The target was the DNA-binding transcriptional repressor ArsR from Spiribacter.

Target sequence: MGAEASALAVTLRGAEFHRIISDEGRLKMLTSLHEAGELDAEELAAALALEITETRRSLGELTASGLLAERRERFRIHYRLADGLPAWVTIALGAARH

Starting minibinder: MSAEEVRRELERQIDELLRLFSRIIEELRRRLRDPGLSEEERRRLESILDDREYDRRYWRRVRRHGINERLALIVVQAILEAARASQ

Backbone model:
């Protein structure tokens, strides 16, 4: 788990990141999580006025790409930015917020 | 920044990034010509080289076609700033 996140952070490239955040919904989810720290899918969908089904799909894709980490509760999944992301990623997300 | 200003700045910074990738690629190719490399080291360097060549191709395409220029500028600036800070 930690080794997998660390290995993915090492291989996460600027090209892949630019491609991922070129989708407006994914960018807004990432910037919202950057600001809030941790949110579940319902909170994100409500805050961003997005469909819940699409929001869950996008969060799953962002998790699979290594950008997000999950914290599981009984019937709820909370999301946060993954640990060990390169500093340039968090700098870019701060800049993209505007 | 106007769209035109973003495009000009992006082109400047992408060109800097492409020069960095080209230097890295040349160094990797130079190391791969060493007949003393172990098989393990060769595979490792080839993998890194493939990644850097993909990165260079991707950013050349962004430069040529102007794909998501404001976001590209943000990403390129962040990468270059991080690279400078690590030296």
């Amino acid at each position: 788990m930690g080794a997998e996140a660390s290995a993915l952070a090492v291989t996460l490239r600027g090209a892949e990141f630019h491609r991922i955040i070129s989708d407006e919904g994914r960018l807004k989810m990432l910037t919202s999580l950057h600001e809030a720290g941790e949110l579940d899918a319902e909170e994100l969908a409500a805050a961003l006025a997005l469909e819940i089904t699409e929001t869950r799909r996008s969060l799953g894709e962002l998790t699979a790409s290594g950008l997000l980490a999950e914290r599981r509760e009984r019937f709820r999944i909370h999301y946060r930015l993954a640990d060990g992301l390169p500093a340039w990623v968090t700098i870019a997300l701060g800049a993209a917020r505007h | 920044m106007s769209a035109e200003e973003v495009r000009r700045e992006l082109e400047r910074q992408i060109d800097e990034l492409l020069r960095l990738f080209s230097r890295i690629i040349e160094e990797l190719r130079r190391r791969l010509r060493d007949p003393g490399l172990s098989e393990e080291e060769r595979r490792r360097l080839e993998s890194i080289l493939d990644d850097r060549e993909y990165d260079r191709r991707y950013w050349r395409r962004v430069r040529r076609h102007g794909i998501n220029e404001r976001l590209a500028l943000i990403v390129v600036q962040a990468i270059l700033e991080a690279a400078r800070a690590s030296q």

All structures and binding outcomes here were computed, not measured.

## Candidate 1

Asp51→Leu + Leu71→Phe + Ala78→Val edited the binder's second and third helices. Asp51 had formed a salt bridge with target Arg13, Leu71 had rested on target Ile21 and Leu27, and Ala78 had nestled against target Trp88, Ile91 and Ala92.

Judged against the starting design, the predicted hold on ArsR was far looser. No reliable bound structure emerged, so a lost charge pair and crowding by larger side chains were only possible explanations. The starting design remained the incumbent, the best so far.

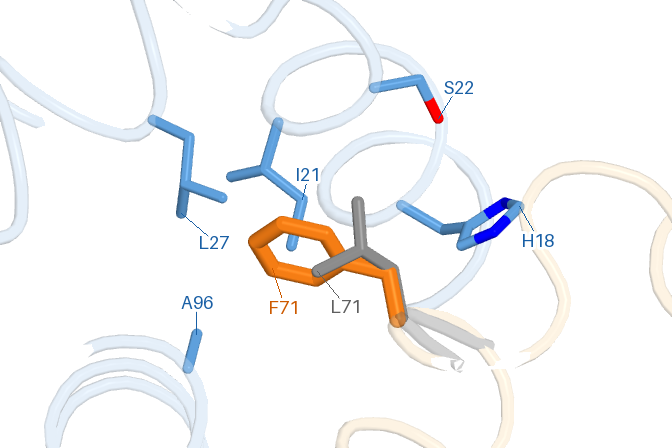
Leu71→Phe overlaid on the earlier pose near target Ile21 and Leu27, with the old side chain gray, the new one orange and target residues blue. Only one of the repeated predictions is pictured each time, with dashes for its possible hydrogen bonds; the text goes by what most predictions agree on, which may be fewer bonds.

## Candidate 2

In Tyr54→Met + Ile74→Trp + Ala78→Trp, the outgoing tyrosine had leaned on target Arg13. On the third helix, Ile74 had covered target Ala92, Ala95 and Ala96, one turn from Ala78 and its contact with target Trp88.

Predicted affinity declined steeply, and the binder could not be placed with confidence. Two tryptophans probably added more bulk than the closely fitted helices could accommodate.

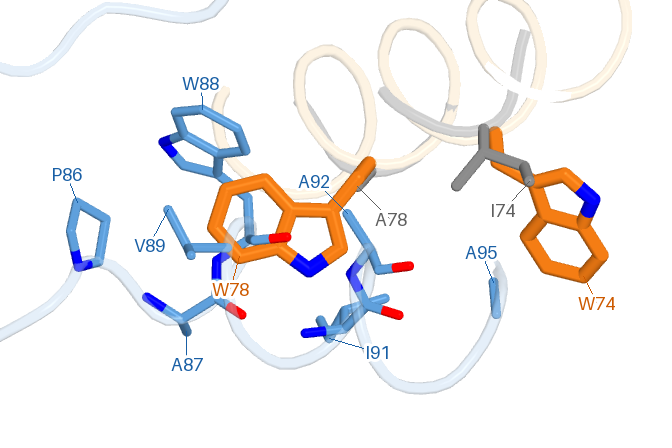
Ile74→Trp + Ala78→Trp overlaid on the earlier pose, beside target Trp88, Ile91, Ala92 and Ala95.

## Candidate 3

His65→Tyr + Leu71→Met paired a second-helix histidine that had no lasting target contact with the leucine lying against target Ile21 and Leu27.

This one was predicted to bind better, and it became the incumbent. Tyr65 also stayed off the target, while the flexible Met71 kept only the Ile21 contact. Elsewhere, binder Tyr54 gained a hydrogen bond to target Arg19, binder Tyr58 settled against that arginine, and binder Glu81 reached target Ile91. These indirect gains may explain the improvement, though neither edit could be credited alone.

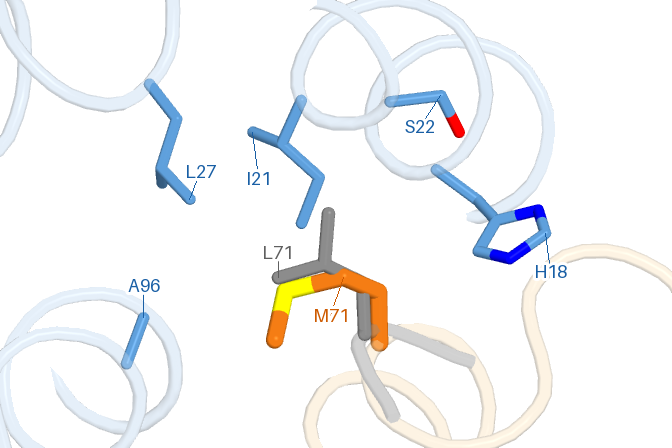
Leu71→Met among target His18, Ile21, Ser22 and Leu27.

## Candidate 4

Arg31→Val + Ala78→Phe replaced a first-helix arginine with no regular target partner and the alanine facing target Trp88, Ile91 and Ala92.

The computed affinity showed a large decline from the incumbent, with no dependable pose. As Arg31 lay outside the interface, the phenylalanine was the likelier cause. Its ring presumably could not fit where alanine's lone methyl group had, echoing the candidates with valine and tryptophan there.

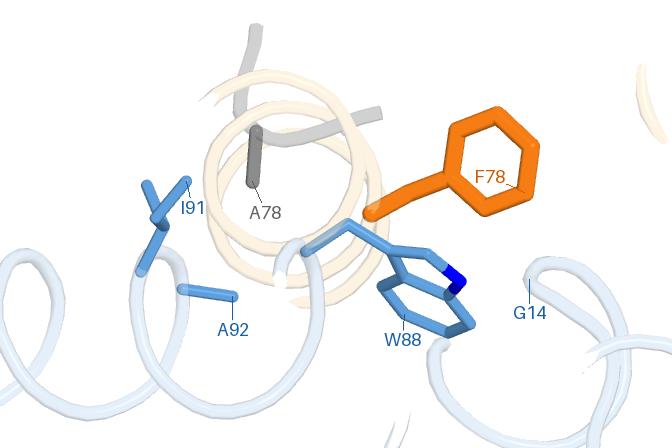
Ala78→Phe overlaid on the earlier pose, facing target Trp88, Ile91 and Ala92.

## Candidate 5

Next came Asn68→Gln + Ile74→Phe. Asn68, in the loop before the third helix, had made a backbone hydrogen bond with target His18 and a hydrogen bond to target Ser22. Ile74 had lain across the target's alanine patch.

Relative to the incumbent, the modelled grip was much weaker, and no trustworthy complex emerged. Glutamine's extra carbon could have misplaced its amide, or the rigid phenyl ring could have propped the helices apart.

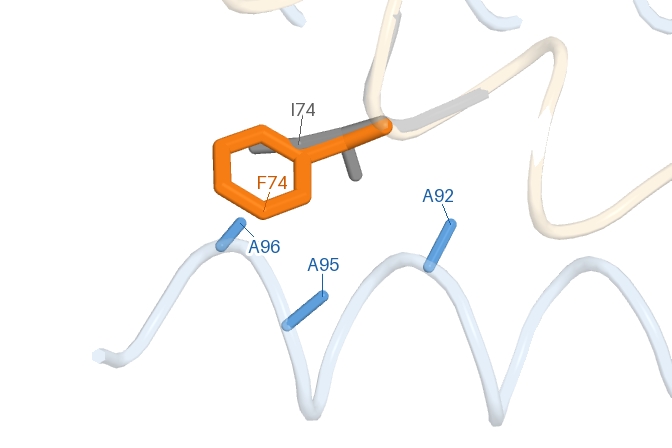
Ile74→Phe overlaid on the earlier pose, opposite target Ala92, Ala95 and Ala96.

## Candidate 6

Ile79→Tyr + Glu81→Asp altered the far end of the third helix, where Ile79 had touched target Trp88 and Glu81 had touched target Ile91.

Predicted affinity held steady, so the incumbent stayed. Tyr79 still met the tryptophan, suggesting room for a ring there, but the shorter Asp81 lost its contact. Binder Tyr54 gave up its hydrogen bond to target Arg19 while binder Tyr58 gained one to that residue's backbone. Gains and losses may have cancelled.

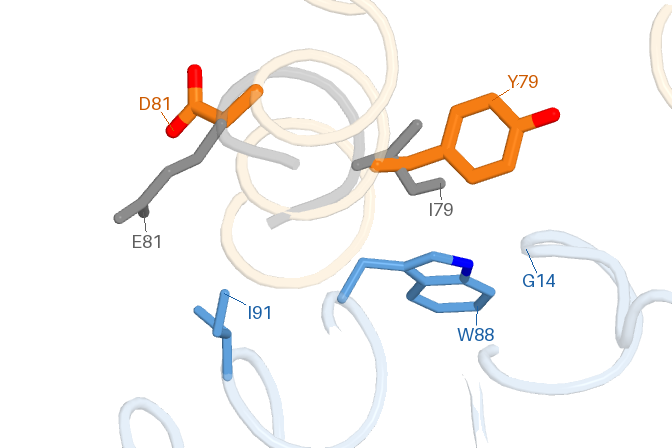
Ile79→Tyr + Glu81→Asp with target Gly14, Trp88 and Ile91.

## Candidate 7

Ile67→Tyr + Met71→Leu enlarged a loop residue that had only grazed target His18 and restored leucine where methionine had met target Ile21.

The candidate was expected to bind worse and was dropped. Tyr67 lay against target His18 and Ser22, and Leu71 reached target Ile21 and Leu27. However, binder Asp55 lost its salt bridge to target Arg13, and binder Glu81 left target Ile91. Extra contact at the loop may have come at the expense of the fit elsewhere.

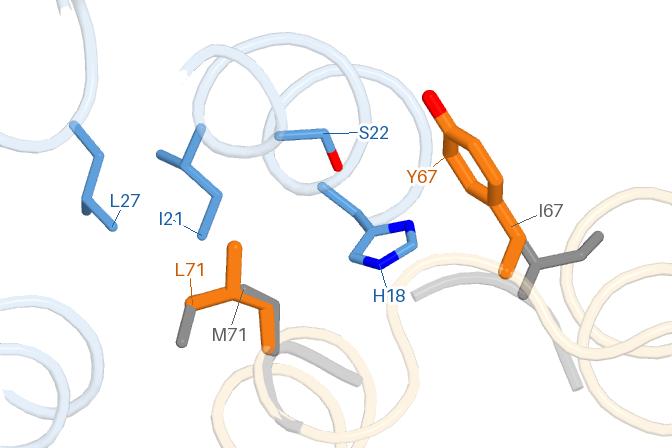
Ile67→Tyr + Met71→Leu near target His18, Ile21, Ser22 and Leu27.

## Candidate 8

Leu45→Tyr + Ile48→Met changed two residues early in the second helix, neither in sustained contact with ArsR.

The affinity prediction showed no real departure from the incumbent, which was kept. Neither new side chain engaged the target, the likely reason for the indifference. Binder Glu81 lost touch with target Ile91 at no apparent cost.

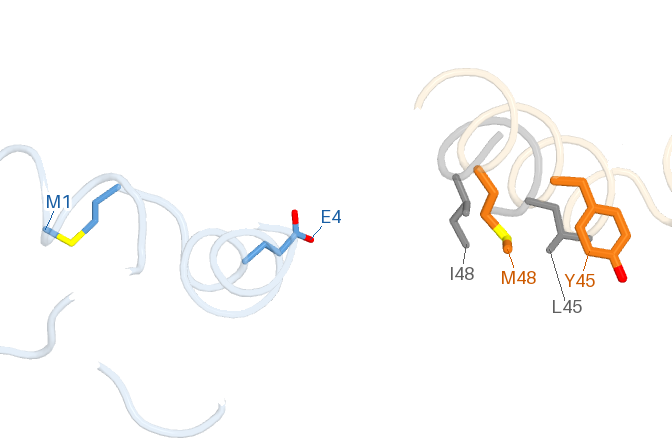
Leu45→Tyr + Ile48→Met with target Met1 and Glu4.

## Candidate 9

Val62→Thr + Ala72→Ser + Val75→Lys made three nonpolar positions polar. Val62 had brushed target His18, Ala72 had sat against that histidine and shared a backbone hydrogen bond with it, and Val75 had contacted target Phe17.

The predicted hold was far looser than the incumbent's, with no credible bound arrangement. Burying lysine's charge beside a phenylalanine would be costly, making it a plausible culprit, although the two new hydroxyls could have contributed.

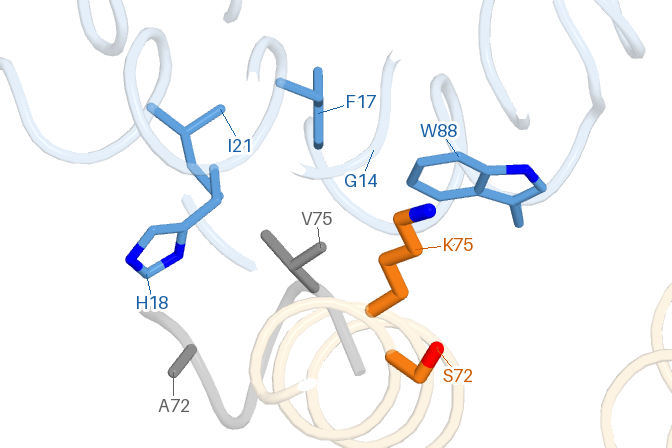
Ala72→Ser + Val75→Lys near target Phe17, His18 and Trp88.

## Candidate 10

Phe21→Tyr + Trp59→Phe + Met71→Leu put one edit in each helix. Binder Phe21 had lacked a stable target contact, Trp59 had covered target Gly14 and His18, and Met71 had touched target Ile21.

Computed affinity improved, making this the new incumbent. Tyr21 remained unengaged, Phe59 kept the glycine contact and Leu71 kept the isoleucine. Binder Asp51 and Asp55 lost their salt bridges to target Arg13, but binder Arg52 no longer sat near that like charge, and Asp55 gained hydrogen bonds to the backbone of target Gly14 and Ala15. Perhaps the smaller ring let the second helix settle more snugly, though no variant isolated that edit.

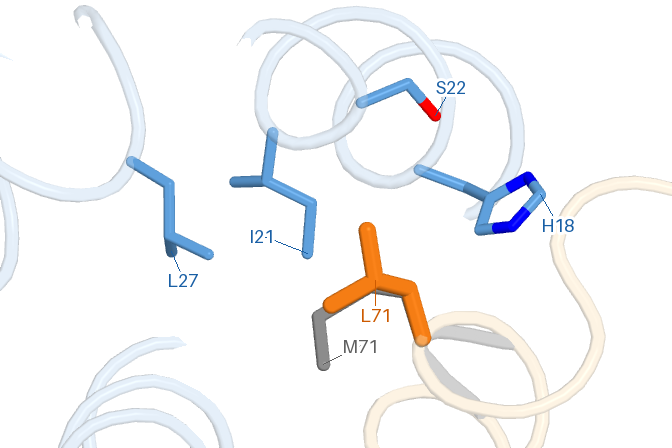
Met71→Leu beside target His18, Ile21, Ser22 and Leu27.

## Candidate 11

Phe59→Ser + Ala82→Ser replaced the ring over target Gly14 and the methyl group against target Trp88.

This pair was predicted to bind far worse. Ser82 still touched the tryptophan, but Ser59 lost hold of the target, and binder Ala72's hydrogen bond and Val75's contact with target His18 disappeared. Glycine has no side chain, so serine probably left a gap over it that the ring had filled. A restored salt bridge from binder Asp51 to target Arg13 did not compensate.

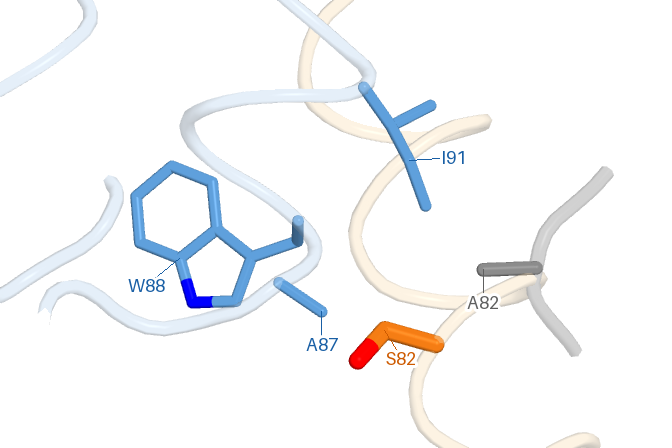
Ala82→Ser next to target Ala87, Trp88 and Ile91.

## Candidate 12

Phe59→Ser + Asn68→Gln + Ile79→Asp spanned the interface. Phe59 had covered target Gly14, Asn68 had bonded to target His18 and Ser22, and Ile79 had flanked target Trp88.

Modelled affinity fell far below the incumbent's, and the binder shifted position. Ser59 and Gln68 had no lasting partners, while Asp79 left the tryptophan and hydrogen-bonded to the backbone of target Gly14 and Ala15. Binder Asp55 lost its bonds there, suggesting that the new carboxylate competed for the same site.

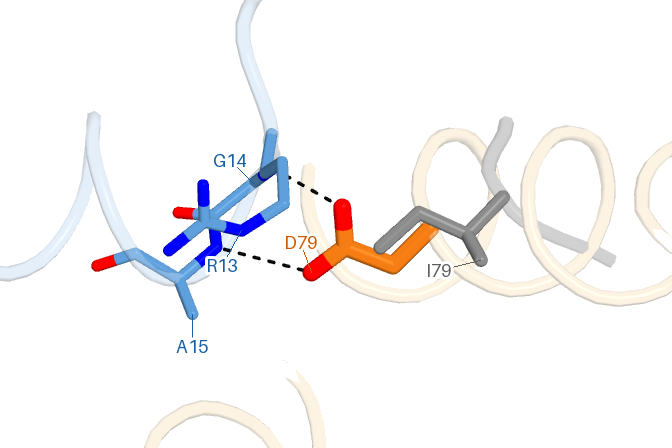
Ile79→Asp near target Arg13, Gly14 and Ala15, with the old binder overlaid on the new pose.

## Candidate 13

Glu81→Met + Ala82→Tyr changed third-helix neighbours that had touched target Ile91 and Trp88, respectively.

Against the incumbent, the computed hold was much looser. Yet Met81 retained its contact, and Tyr82 reached target Ala87 as well as Trp88, so the contacts did not explain the loss. Tyrosine may have been an awkward fit in a space suited to alanine.

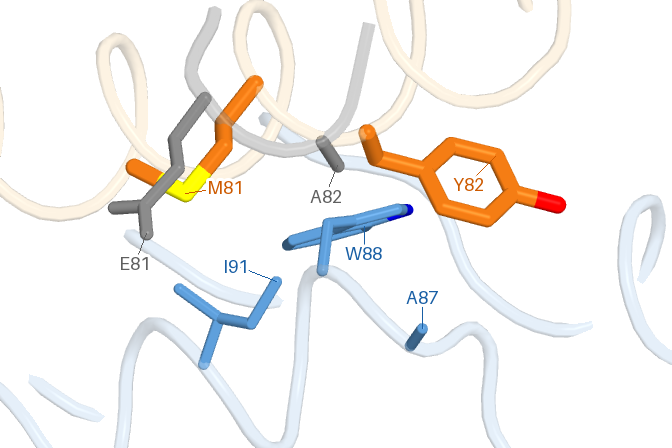
Glu81→Met + Ala82→Tyr alongside target Ala87, Trp88 and Ile91.

## Candidate 14

In Tyr58→Arg + Glu81→Phe, the outgoing second-helix tyrosine had lain across target Ala15, His18 and Arg19 and hydrogen-bonded to the histidine. Glu81 had touched target Ile91.

Expected affinity dropped sharply, leaving no reliable pose to inspect. Arginine would remove a flat packing surface and put positive charge near target Arg19. That was a plausible cause, though a contribution from Phe81 could not be excluded.

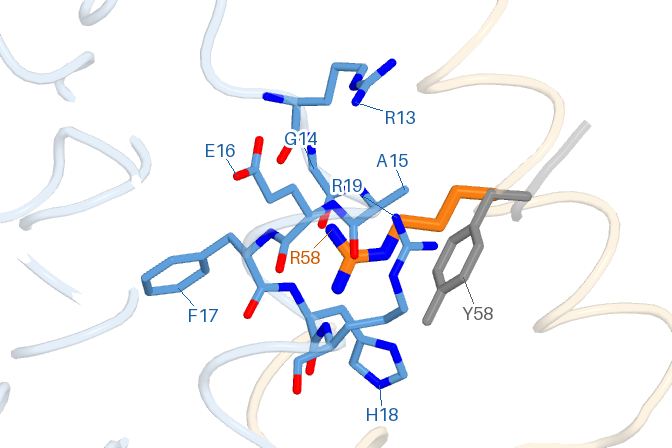
Tyr58→Arg overlaid on the earlier pose, near target Ala15, His18 and Arg19.

## Candidate 15

Tyr58→Phe + Leu71→Asn took the hydroxyl off the ring that had bonded to target His18 and put an amide where leucine had met target Ile21.

The prediction was for far worse binding, with the binder's placement uncertain. Either the missing hydrogen bond or a polar group on a greasy patch could have been responsible, so the hydroxyl's own value remained unresolved.

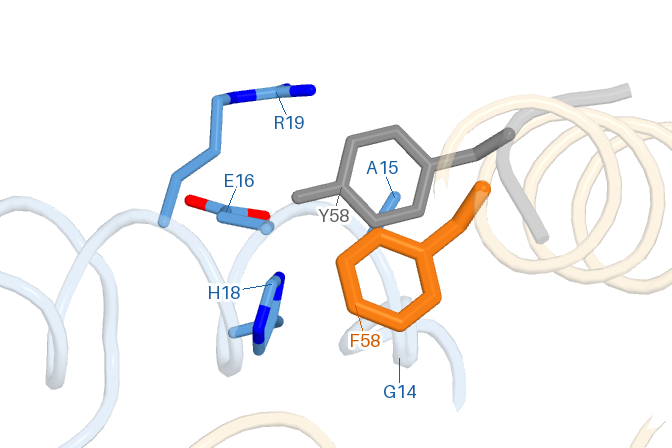
Tyr58→Phe overlaid on the earlier pose, beside target Ala15, His18 and Arg19.

## Candidate 16

Asp51→Ser + Tyr54→Ile edited two second-helix residues bordering target Arg13. Tyr54 had also touched target Ala15 and hydrogen-bonded to target Arg19.

Predicted affinity was about level with the incumbent's, and the edits were not kept. Both replacements still touched Arg13, while the tyrosine's other contacts vanished. This part of the interface appeared tolerant, needing neither that charge nor that hydrogen bond.

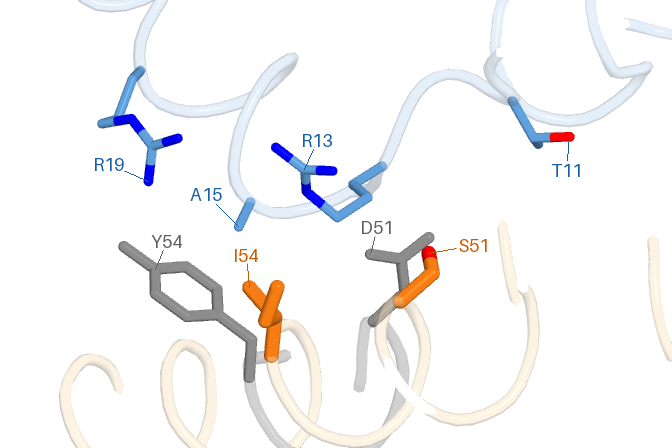
Asp51→Ser + Tyr54→Ile around target Arg13, Ala15 and Arg19.

## Candidate 17

Glu11→Lys + Arg56→Ala changed charges on the first and second helices, at positions with no persistent target contact.

Judged against the incumbent, the predicted hold was firmer, and both edits were kept. Neither new residue engaged ArsR, but binder Asp51 regained its salt bridge to target Arg13. Removing a nearby positive charge may have made the second helix more welcoming to that arginine, although the two edits were never separated.

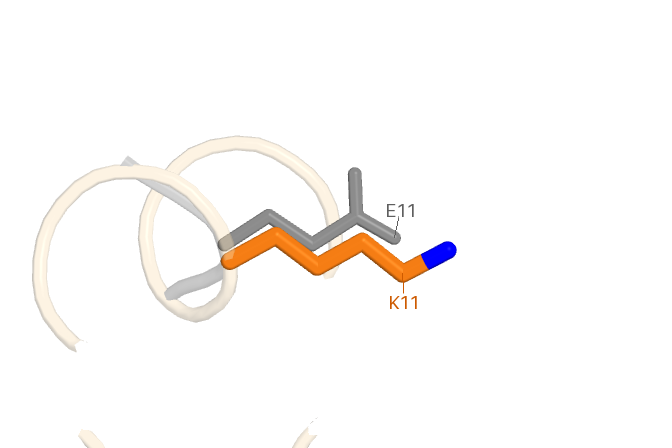
Glu11→Lys with the old binder overlaid on the new pose and no target residue close enough to draw.

## What ArsR wants from a binder

Candidate 17 was the best overall, predicted to bind far better than the start. It carried Glu11→Lys + Phe21→Tyr + Arg56→Ala + Trp59→Phe + His65→Tyr, with position 71 back at leucine. Of the five changed residues, only Phe59 steadily touched the target.

Final sequence: MSAEEVRRELKRQIDELLRLYSRIIEELRRRLRDPGLSEEERRRLESILDDREYDARYFRRVRRYGINERLALIVVQAILEAARASQ

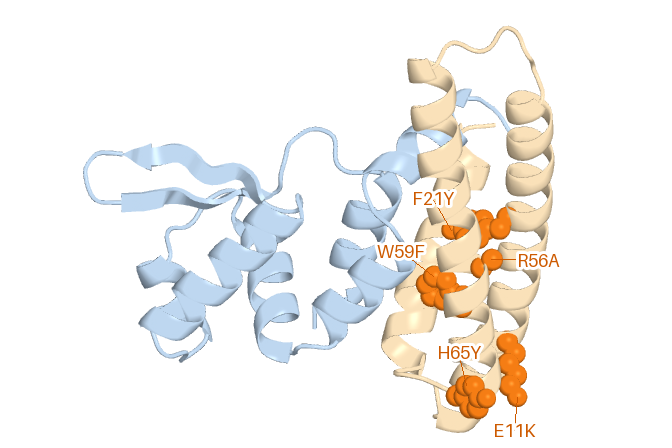
The final complex, with the target pale blue, the binder pale orange and side chains that differ from the start as orange spheres.

On the binder's second helix, the predictions favor Tyr58 across target His18 and Arg19, an aromatic ring such as Phe59 over target Gly14, and Asp55 bonding to the backbone of target Gly14 and Ala15. In the loop, they favor the short amide of Asn68 beside target His18 and Ser22.

On the third helix, they favor modest nonpolar side chains: leucine or methionine at 71 against target Ile21, Ala72 against target His18, Ile74 over the target's alanines, Val75 against target Phe17, and small Ala78 and Ala82 against target Trp88. Binder positions 51 and 54 look more forgiving, and 79 accepted tyrosine as well as isoleucine.

Because edits always came in groups, these preferences are inferences. Still, the predictions argue against extra bulk at binder positions 74, 78 and 82, polar or charged groups at 71 and 75, aspartate at 79, a longer amide at 68, and giving up the rings at 58 and 59.